# Mutating a minibinder against a bacterial peroxiredoxin

The chemical problem at this site was to cover oily and charged side chains with one small protein. The target, the putative bacterial peroxiredoxin Bcp, presented methionine and tyrosines on a stretch of strand and loop, with lysines and arginines around them. Burying nonpolar surface generally favors binding, but stripping water from a charge is costly unless a partner replaces it.

Target sequence: MNKIKAGDKAPIFNAKNQDNKDISLYSFGNKTIILYFYPKDMTKGCTIENKEFSELIKEFDILDAVIIGISPDSIESHKKFITKENLKQMLISDSTKEIANSYGVWVEKSMYGRKYMGILRSTFIIKDGIIKEAFYNVKSSGHAEKILNMLKNF

Starting binder, a helical protein of 69 residues: GPELEAAYRAFLGEFPFEALGDMDEDEQAVAFRDHLRKVRETFPGFAERYLAALRELDPNIYDMVMAEQ

Predicted structure:
Amino acid sequence: MNKIKAGDKAPIFNAKNQDNKDISLYSFGNKTIILYFYPKDMTKGCTIENKEFSELIKEFDILDAVIIGISPDSIESHKKFITKENLKQMLISDSTKEIANSYGVWVEKSMYGRKYMGILRSTFIIKDGIIKEAFYNVKSSGHAEKILNMLKNF
Amino acid sequence: GPELEAAYRAFLGEFPFEALGDMDEDEQAVAFRDHLRKVRETFPGFAERYLAALRELDPNIYDMVMAEQ
């Protein structure tokens, strides 16, 4: 599968957020969308990444960017995660992994002939339905600030 | 030898690889680090091969495992 890259059309998605509201790629008008995929709510690395995005949310707002986290967890799990960690951004539920698959981040990994499927921690910057940047296999710590600094230089 | 290779592959087969899909990178790094420790203890001649396979599997996890070496 060819990886999605800058200039490509962003795969269209529809998903429910933590408040059971329908969210699509086009729900945010002309705003820049920062869509970040993470493996699972409540885990150490995912908590770090989500809290760092949350801490910077006002800075993203100033740049007219909306932050959307996405994982296979249920909307109920997302609501609990937001409440527990006081997260400010929206989280959308991809329980079927259909959205992750369309973005090329529901991937097969193998070692010694043994295989498993997993979410590749990734981030996509999307504007006007077009991928502006794509980041694959990202680190949980420091990533949100890296994205913010990149947006400042657009 | 062939018997040591077979023993090593049987040892690798005992790792609960399927559970990794439910873990984040930090949890996976802990699991792989614990497994590598056992490789070094029981199959020391295979440690470099193990690390090469881990690097190919996931460079970020590899880096996290090596940061604690």

The structures and binding effects described here were computed, not measured. Each step mutated the baseline, meaning the best design up to that point, and was compared with it. Residues belong to the binder unless marked as the target's.

## 1. Q28Y

Predicted affinity fell with Q28Y, and the mutation was dropped. In helix 3, Q28 had hydrogen-bonded to target Y116. The larger, stiffer tyrosine may not have fitted there, but the variant could not be placed reliably on the target, so its contacts remained uncertain.

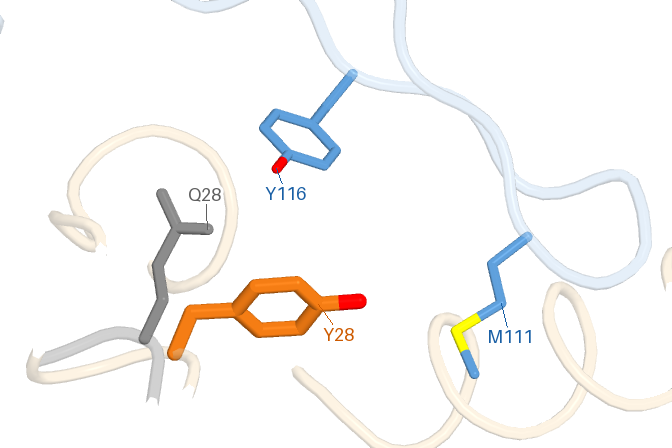
Q28Y near target M111 and Y116, with the variant overlaid on the earlier pose and the old side chain gray, the new one orange and target residues blue. Only one of the repeated predictions is pictured each time, with dashes for its possible hydrogen bonds; the discussion ignores those that don't recur across predictions.

## 2. Y8F

Y8F raised predicted affinity sharply and entered the baseline. Y8, in helix 1, had only grazed target Y112, whereas F8 packed against it. Removing the hydroxyl probably let the ring settle into a nonpolar contact without the cost of burying a polar group. Elsewhere, E56 gained a backbone hydrogen bond to target N137 as N60 lost hold of that residue, and P59 came to rest on target K139.

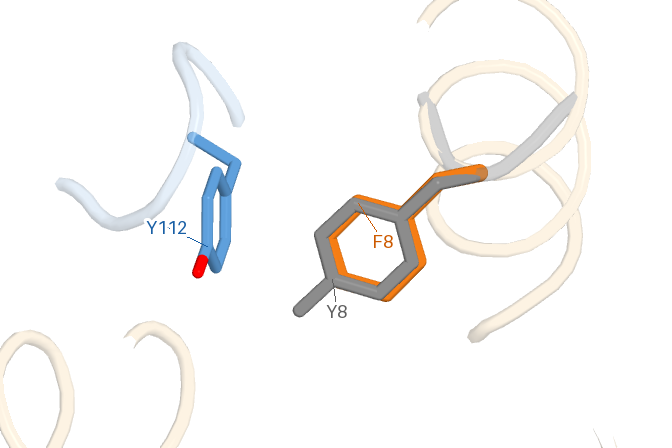
Y8F beside target Y112, with the old binder overlaid on the new pose.

## 3. L20I

With L20I, predicted affinity was lower, so leucine stayed. Both isomers packed on target Y116 from helix 2, but F32 lost its contact with target M111 and E56 its bond to target N137. Isoleucine branches closer to the backbone, and that shape may have disturbed the surrounding packing.

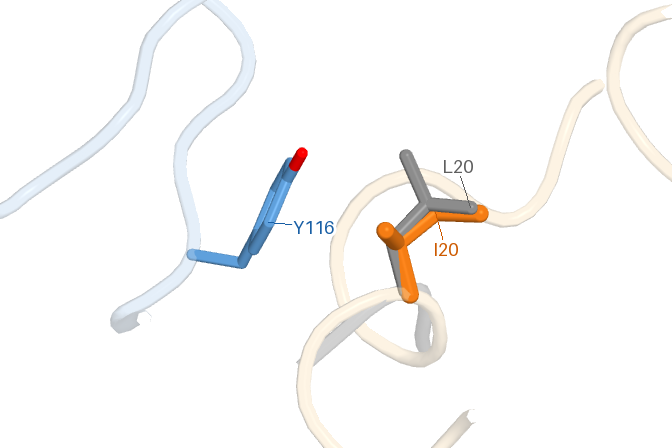
L20I beside target Y116.

## 4. D63G

D63G was predicted to impair binding severely and was discarded. D63, in helix 5, had formed a salt bridge with target K139, while glycine made no lasting contact. Losing the charge pair was a likely cause, and glycine's flexibility may also have weakened the helix.

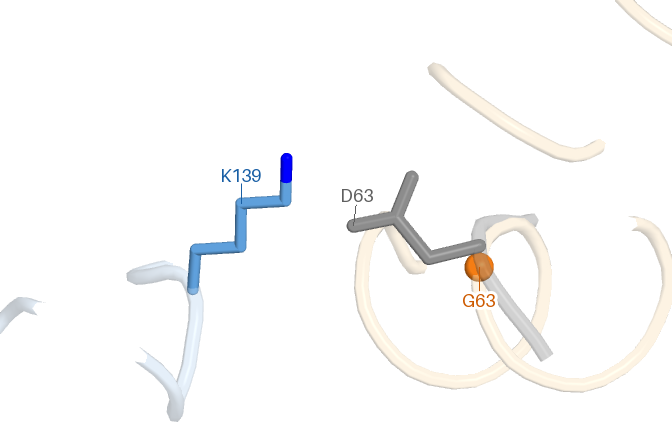
D63G near target K139.

## 5. Y50F

Predicted affinity dropped steeply with Y50F, and the baseline kept its tyrosine. Either ring packed on target M111 from helix 4, but in the variant L12 and F15 lost their backbone hydrogen bonds to target R114. The local contacts did not explain so large a penalty. The same hydroxyl removal had helped at position 8, so its effect depended on the surroundings.

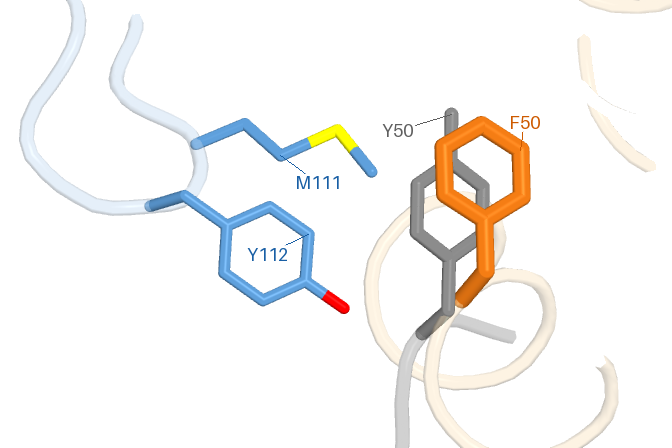
Y50F with target M111 and Y112.

## 6. E56Q

E56Q left predicted affinity about the same and was not adopted. E56, in helix 4, had made a backbone hydrogen bond with target N137, which Q56 only brushed. Neither that bond nor the negative charge appeared essential.

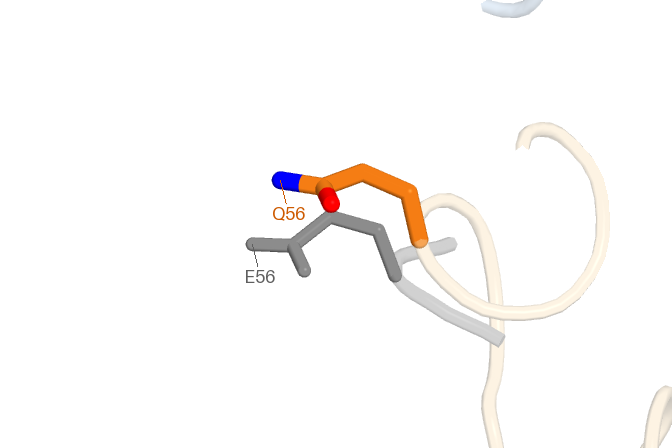
E56Q, with no target residue near enough to be drawn.

## 7. L57S

For L57S, predicted affinity was far lower, and the mutation was rejected. From helix 4, L57 had packed against target K109, M111 and Y116. A small, polar serine would be expected to leave that surface poorly covered, although the variant yielded no trustworthy pose in which to check this.

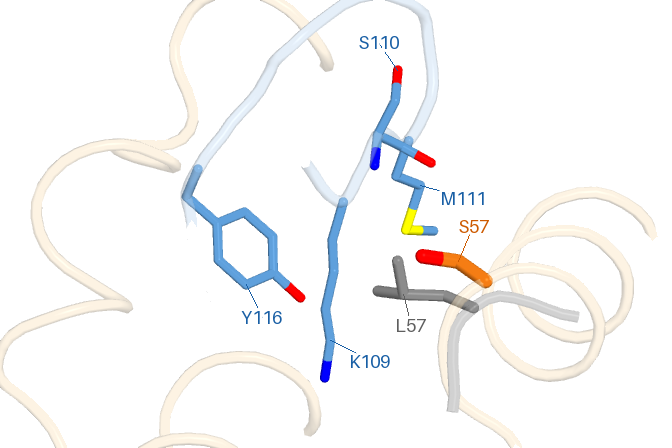
L57S near target K109, S110, M111 and Y116, with the variant overlaid on the earlier pose.

## 8. G45Q and M64D

Together, G45Q and M64D increased predicted affinity, and both were carried forward. Binder position 45, in helix 4, made no persistent target contact as either residue. In helix 5, M64 had lain against target K44, and D64 formed a salt bridge with it. E25 also gained a hydrogen bond to target T43. The charge pair offered one explanation and a steadier helix without glycine another, but neither mutation was tested alone.

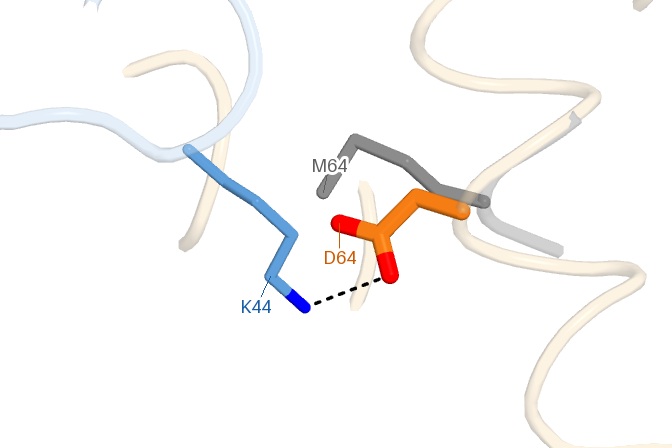
M64D beside target K44.

## 9. H35Q

Predicted affinity hardly moved with H35Q, so the baseline stood. Neither side chain at this helix 3 position held a contact with the target. Extra packing by F17 on target K115 and Y116, alongside the loss of the E25 hydrogen bond to target T43, brought no net benefit.

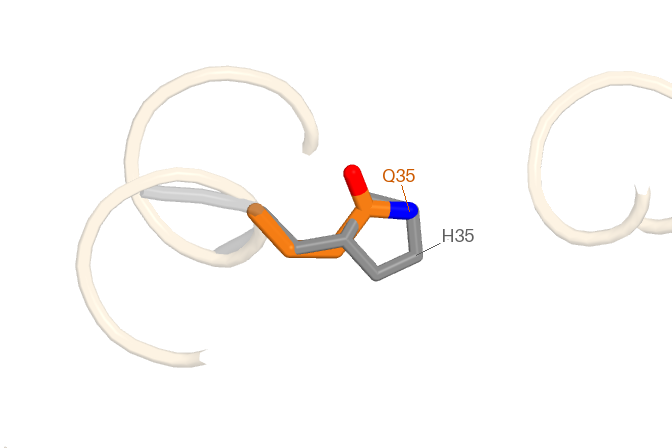
H35Q, with no target residue within drawing range.

## 10. E56P

E56P caused a large decrease in predicted affinity and was set aside. No dependable pose emerged to show what became of the backbone bond to target N137. Since glutamine had been tolerated without that bond, the likelier problem was proline itself, which lacks an amide hydrogen and could have distorted helix 4.

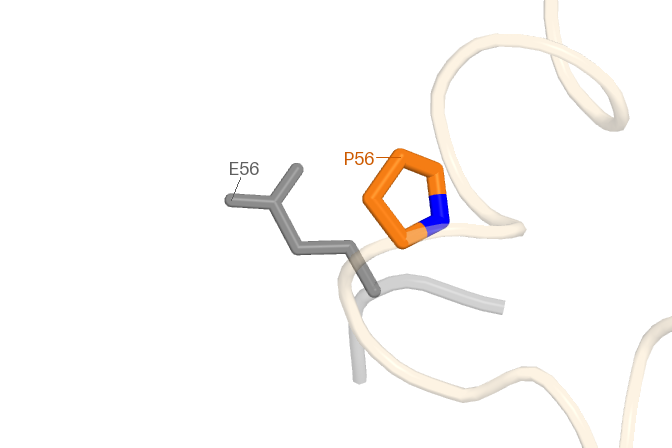
E56P overlaid on the earlier pose, with no target residue close enough to show.

## 11. L57H

Predicted affinity fell a long way with L57H, and leucine was retained. Histidine preserved the packing on target M111 and Y116 and added hydrogen bonds to target Y116 and the backbone of target S110. However, D24 lost contact with target K40, and E25 lost its bond to target T43. Taken with the serine result, this suggested a position that needed nonpolar bulk, where new hydrogen bonds could not repay the burial of a polar group.

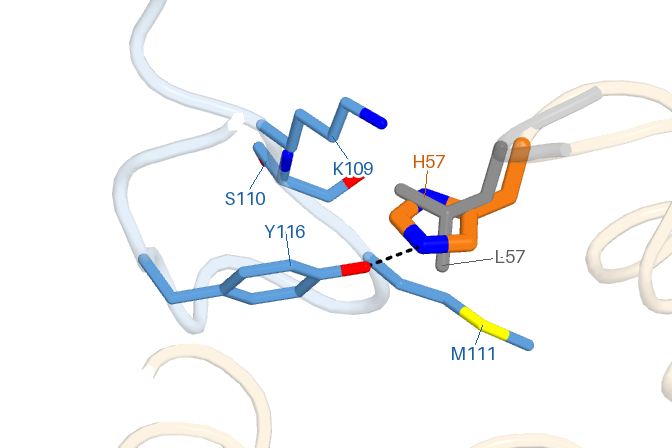
L57H among target K109, S110, M111 and Y116.

## 12. E25L

E25L was predicted to impair binding and was not kept. In helix 3, E25 had formed a salt bridge with target R121 and hydrogen bonds with target T43 and the backbone of target G45. Leucine merely packed on target P39. This polar recess seemed to call for a carboxylate, whose interactions a hydrocarbon could not replace.

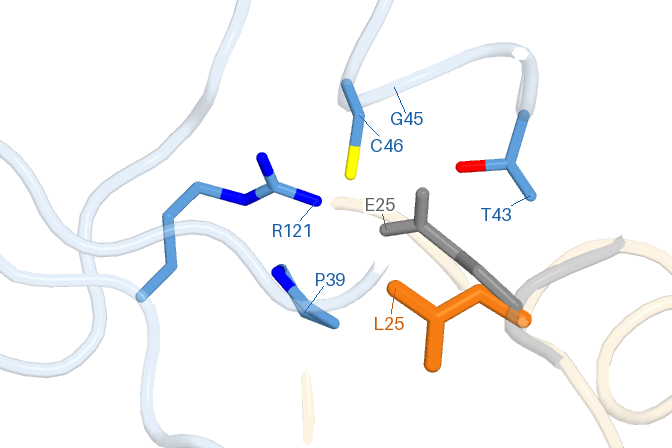
E25L with target P39, T43, G45, C46 and R121.

## 13. P59Y

Predicted affinity decreased with P59Y, leaving the baseline as it was. P59, in helix 5, had packed on target K139. Tyrosine reached target N137 as well, but E25 lost its hydrogen bond to target T43. Proline often suits the first turn of a helix, so its effect on backbone shape may have outweighed the wider contact.

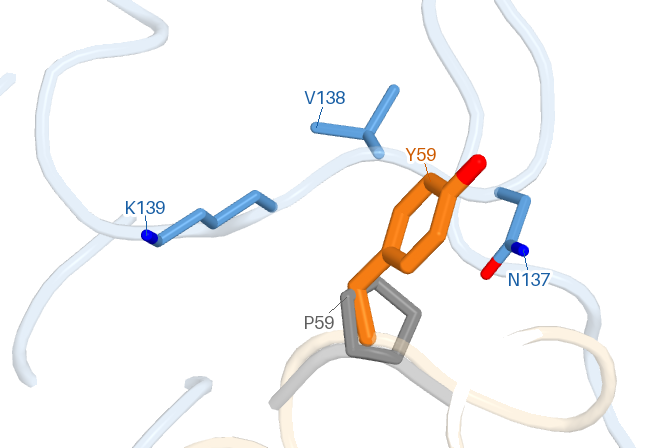
P59Y beside target N137, V138 and K139.

## 14. N60D

N60D produced no clear change in predicted affinity and was not taken forward. From helix 5, N60 had hydrogen-bonded to target S140 and to the backbones of target V138 and S140. Aspartate kept the bonds to that serine, gave up the one to the valine, and gained a salt bridge with target R121 and packing on target K139 and S140. The lost bond and the cost of desolvating a charge may have cancelled those gains.

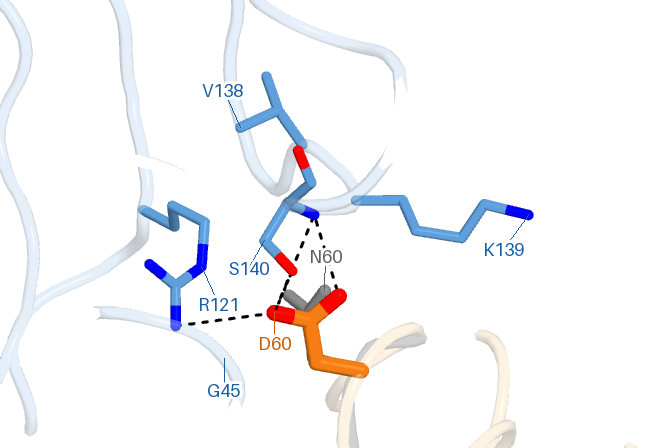
N60D with target R121, V138, K139 and S140.

## 15. R49E

Predicted affinity rose with R49E, which joined the baseline. R49, in helix 4, had made only glancing contact with target Y112. Glutamate hydrogen-bonded to that tyrosine, and the neighboring Y50 now packed on it too. A carboxylate is a good acceptor for a phenolic hydroxyl, and the charge reversal may also have suited a site rich in lysine and arginine.

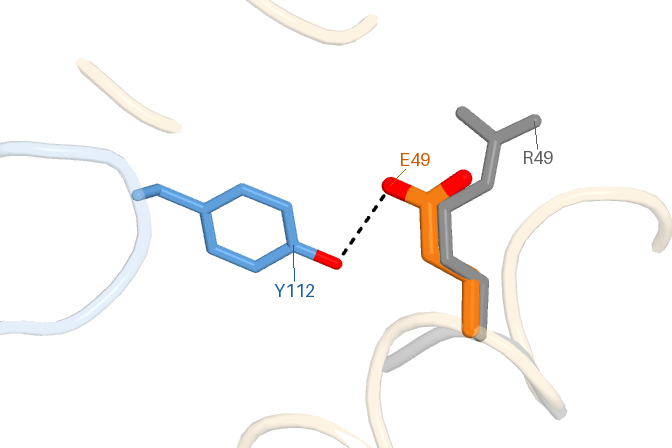
R49E beside target Y112.

## 16. E18A and N60D

With E18A and N60D combined, predicted affinity was essentially unchanged, and neither was adopted. In helix 2, E18 had formed a salt bridge with target R114, whereas alanine only skimmed target K115 and Y116. D60 again paired with target R121 and bonded to target S140. L12 and F15 lost their backbone bonds to target R114.

Because N60D alone had been neutral on an earlier baseline, the E18 salt bridge looked dispensable. Losing those backbone bonds without penalty also argued against their being the whole explanation for step 5.

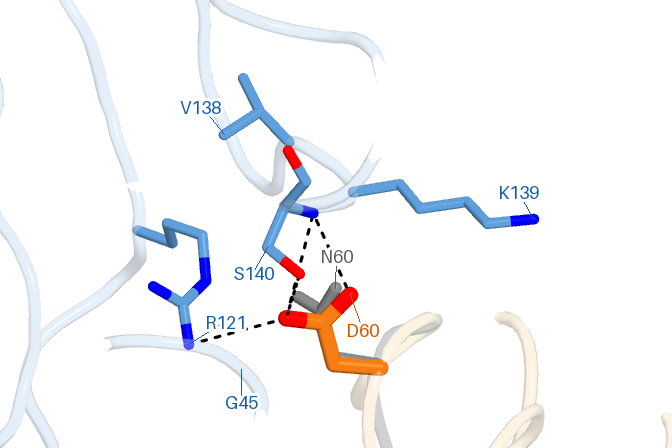
N60D, from the double mutant, with target R121, V138, K139 and S140.

## 17. L20Y and L57I

Predicted affinity was much lower for L20Y with L57I, and both leucines stayed. L20 had packed on target Y116, and L57 on target M111 and Y116. Changing both shapes may have spoiled their fit around the same ring, but the variant's placement was uncertain and the penalty could not be assigned to either mutation.

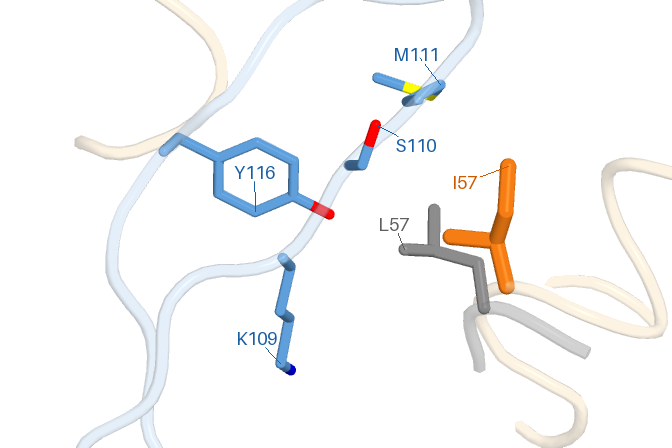
L57I near target K109, S110, M111 and Y116.

## 18. L12Q and E49L

L12Q with E49L lowered predicted affinity, and the pair was discarded. In helix 1, Q12 retained leucine's packing on target Y112 and its backbone bond to target R114. L49 scarcely reached target Y112, so the glutamate's hydrogen bond was gone. F8 also lost contact with that ring, and L57 with target Y116. A looser grip on these tyrosines was a plausible cause, though the two mutations' shares were unresolved.

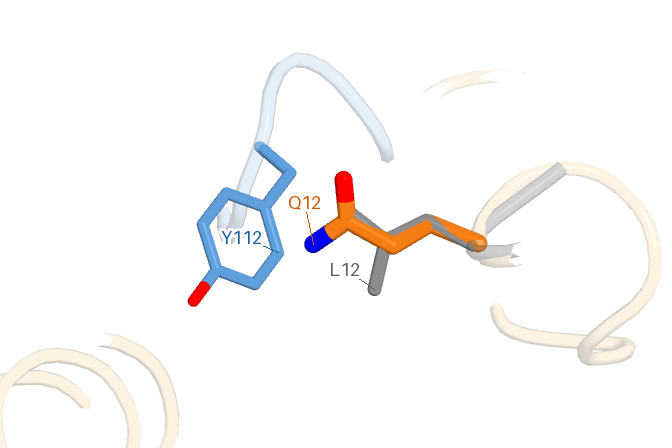
L12Q beside target Y112.

## 19. E49Y

E49Y was predicted to impair binding, so glutamate remained. Y49 made a backbone hydrogen bond with target Y112 in place of the glutamate's bond, and Y50 stopped packing on that residue. The results with arginine, leucine and tyrosine were all consistent with position 49 preferring a side chain that readily accepts a hydrogen bond.

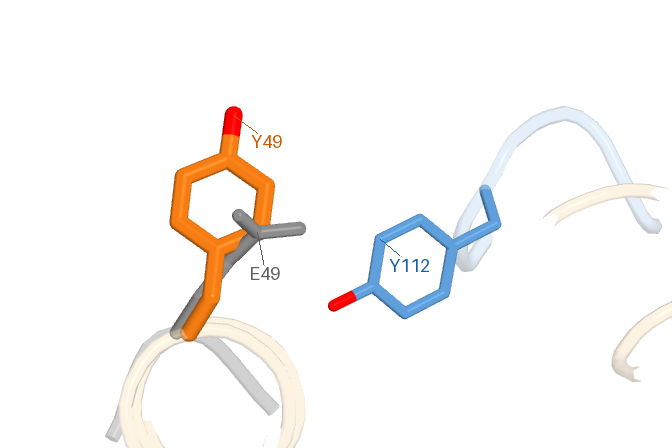
E49Y beside target Y112.

## The final design

The best design came from step 15 and carried Y8F, G45Q, R49E and M64D. Its predicted affinity was far higher than the starting binder's, and its interface was modelled with confidence.

Final sequence: GPELEAAFRAFLGEFPFEALGDMDEDEQAVAFRDHLRKVRETFPQFAEEYLAALRELDPNIYDDVMAEQ

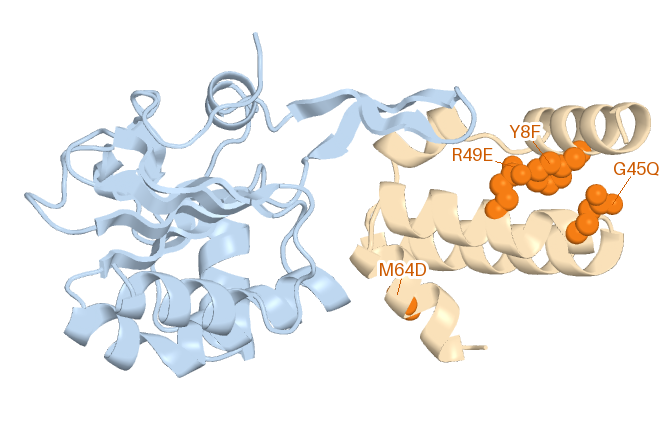
The final complex, with the target pale blue, the binder pale orange and the side chains that differ from the start shown as orange spheres.

## What this target wants from a binder

The predictions favored close packing around target M111, Y112 and Y116. Phenylalanine was preferred at binder position 8, tyrosine at 50, and leucine at 20 and 57. L12, F17, F32 and A53 completed that surface, although none was mutated alone.

Around this patch, the predictions favored carboxylates with specific partners: E25 with target R121 and T43, D63 with target K139, and E49 with target Y112. D64 paired with target K44, but its predicted benefit was seen only together with Q45. Added negative charge was not always useful, since asparagine and aspartate served about equally at position 60. Glutamine was tolerated at 35 and 56, and alanine apparently at 18.

The changes to avoid, by these predictions, were polar residues at 57, isoleucine at 20, removal of the Y50 hydroxyl, and replacement of the acids at 25, 49 or 63. Tyrosine was disfavored in place of Q28 or P59, as was proline at 56. At positions 57 and 59, making more contacts did not compensate for giving up the original side chain.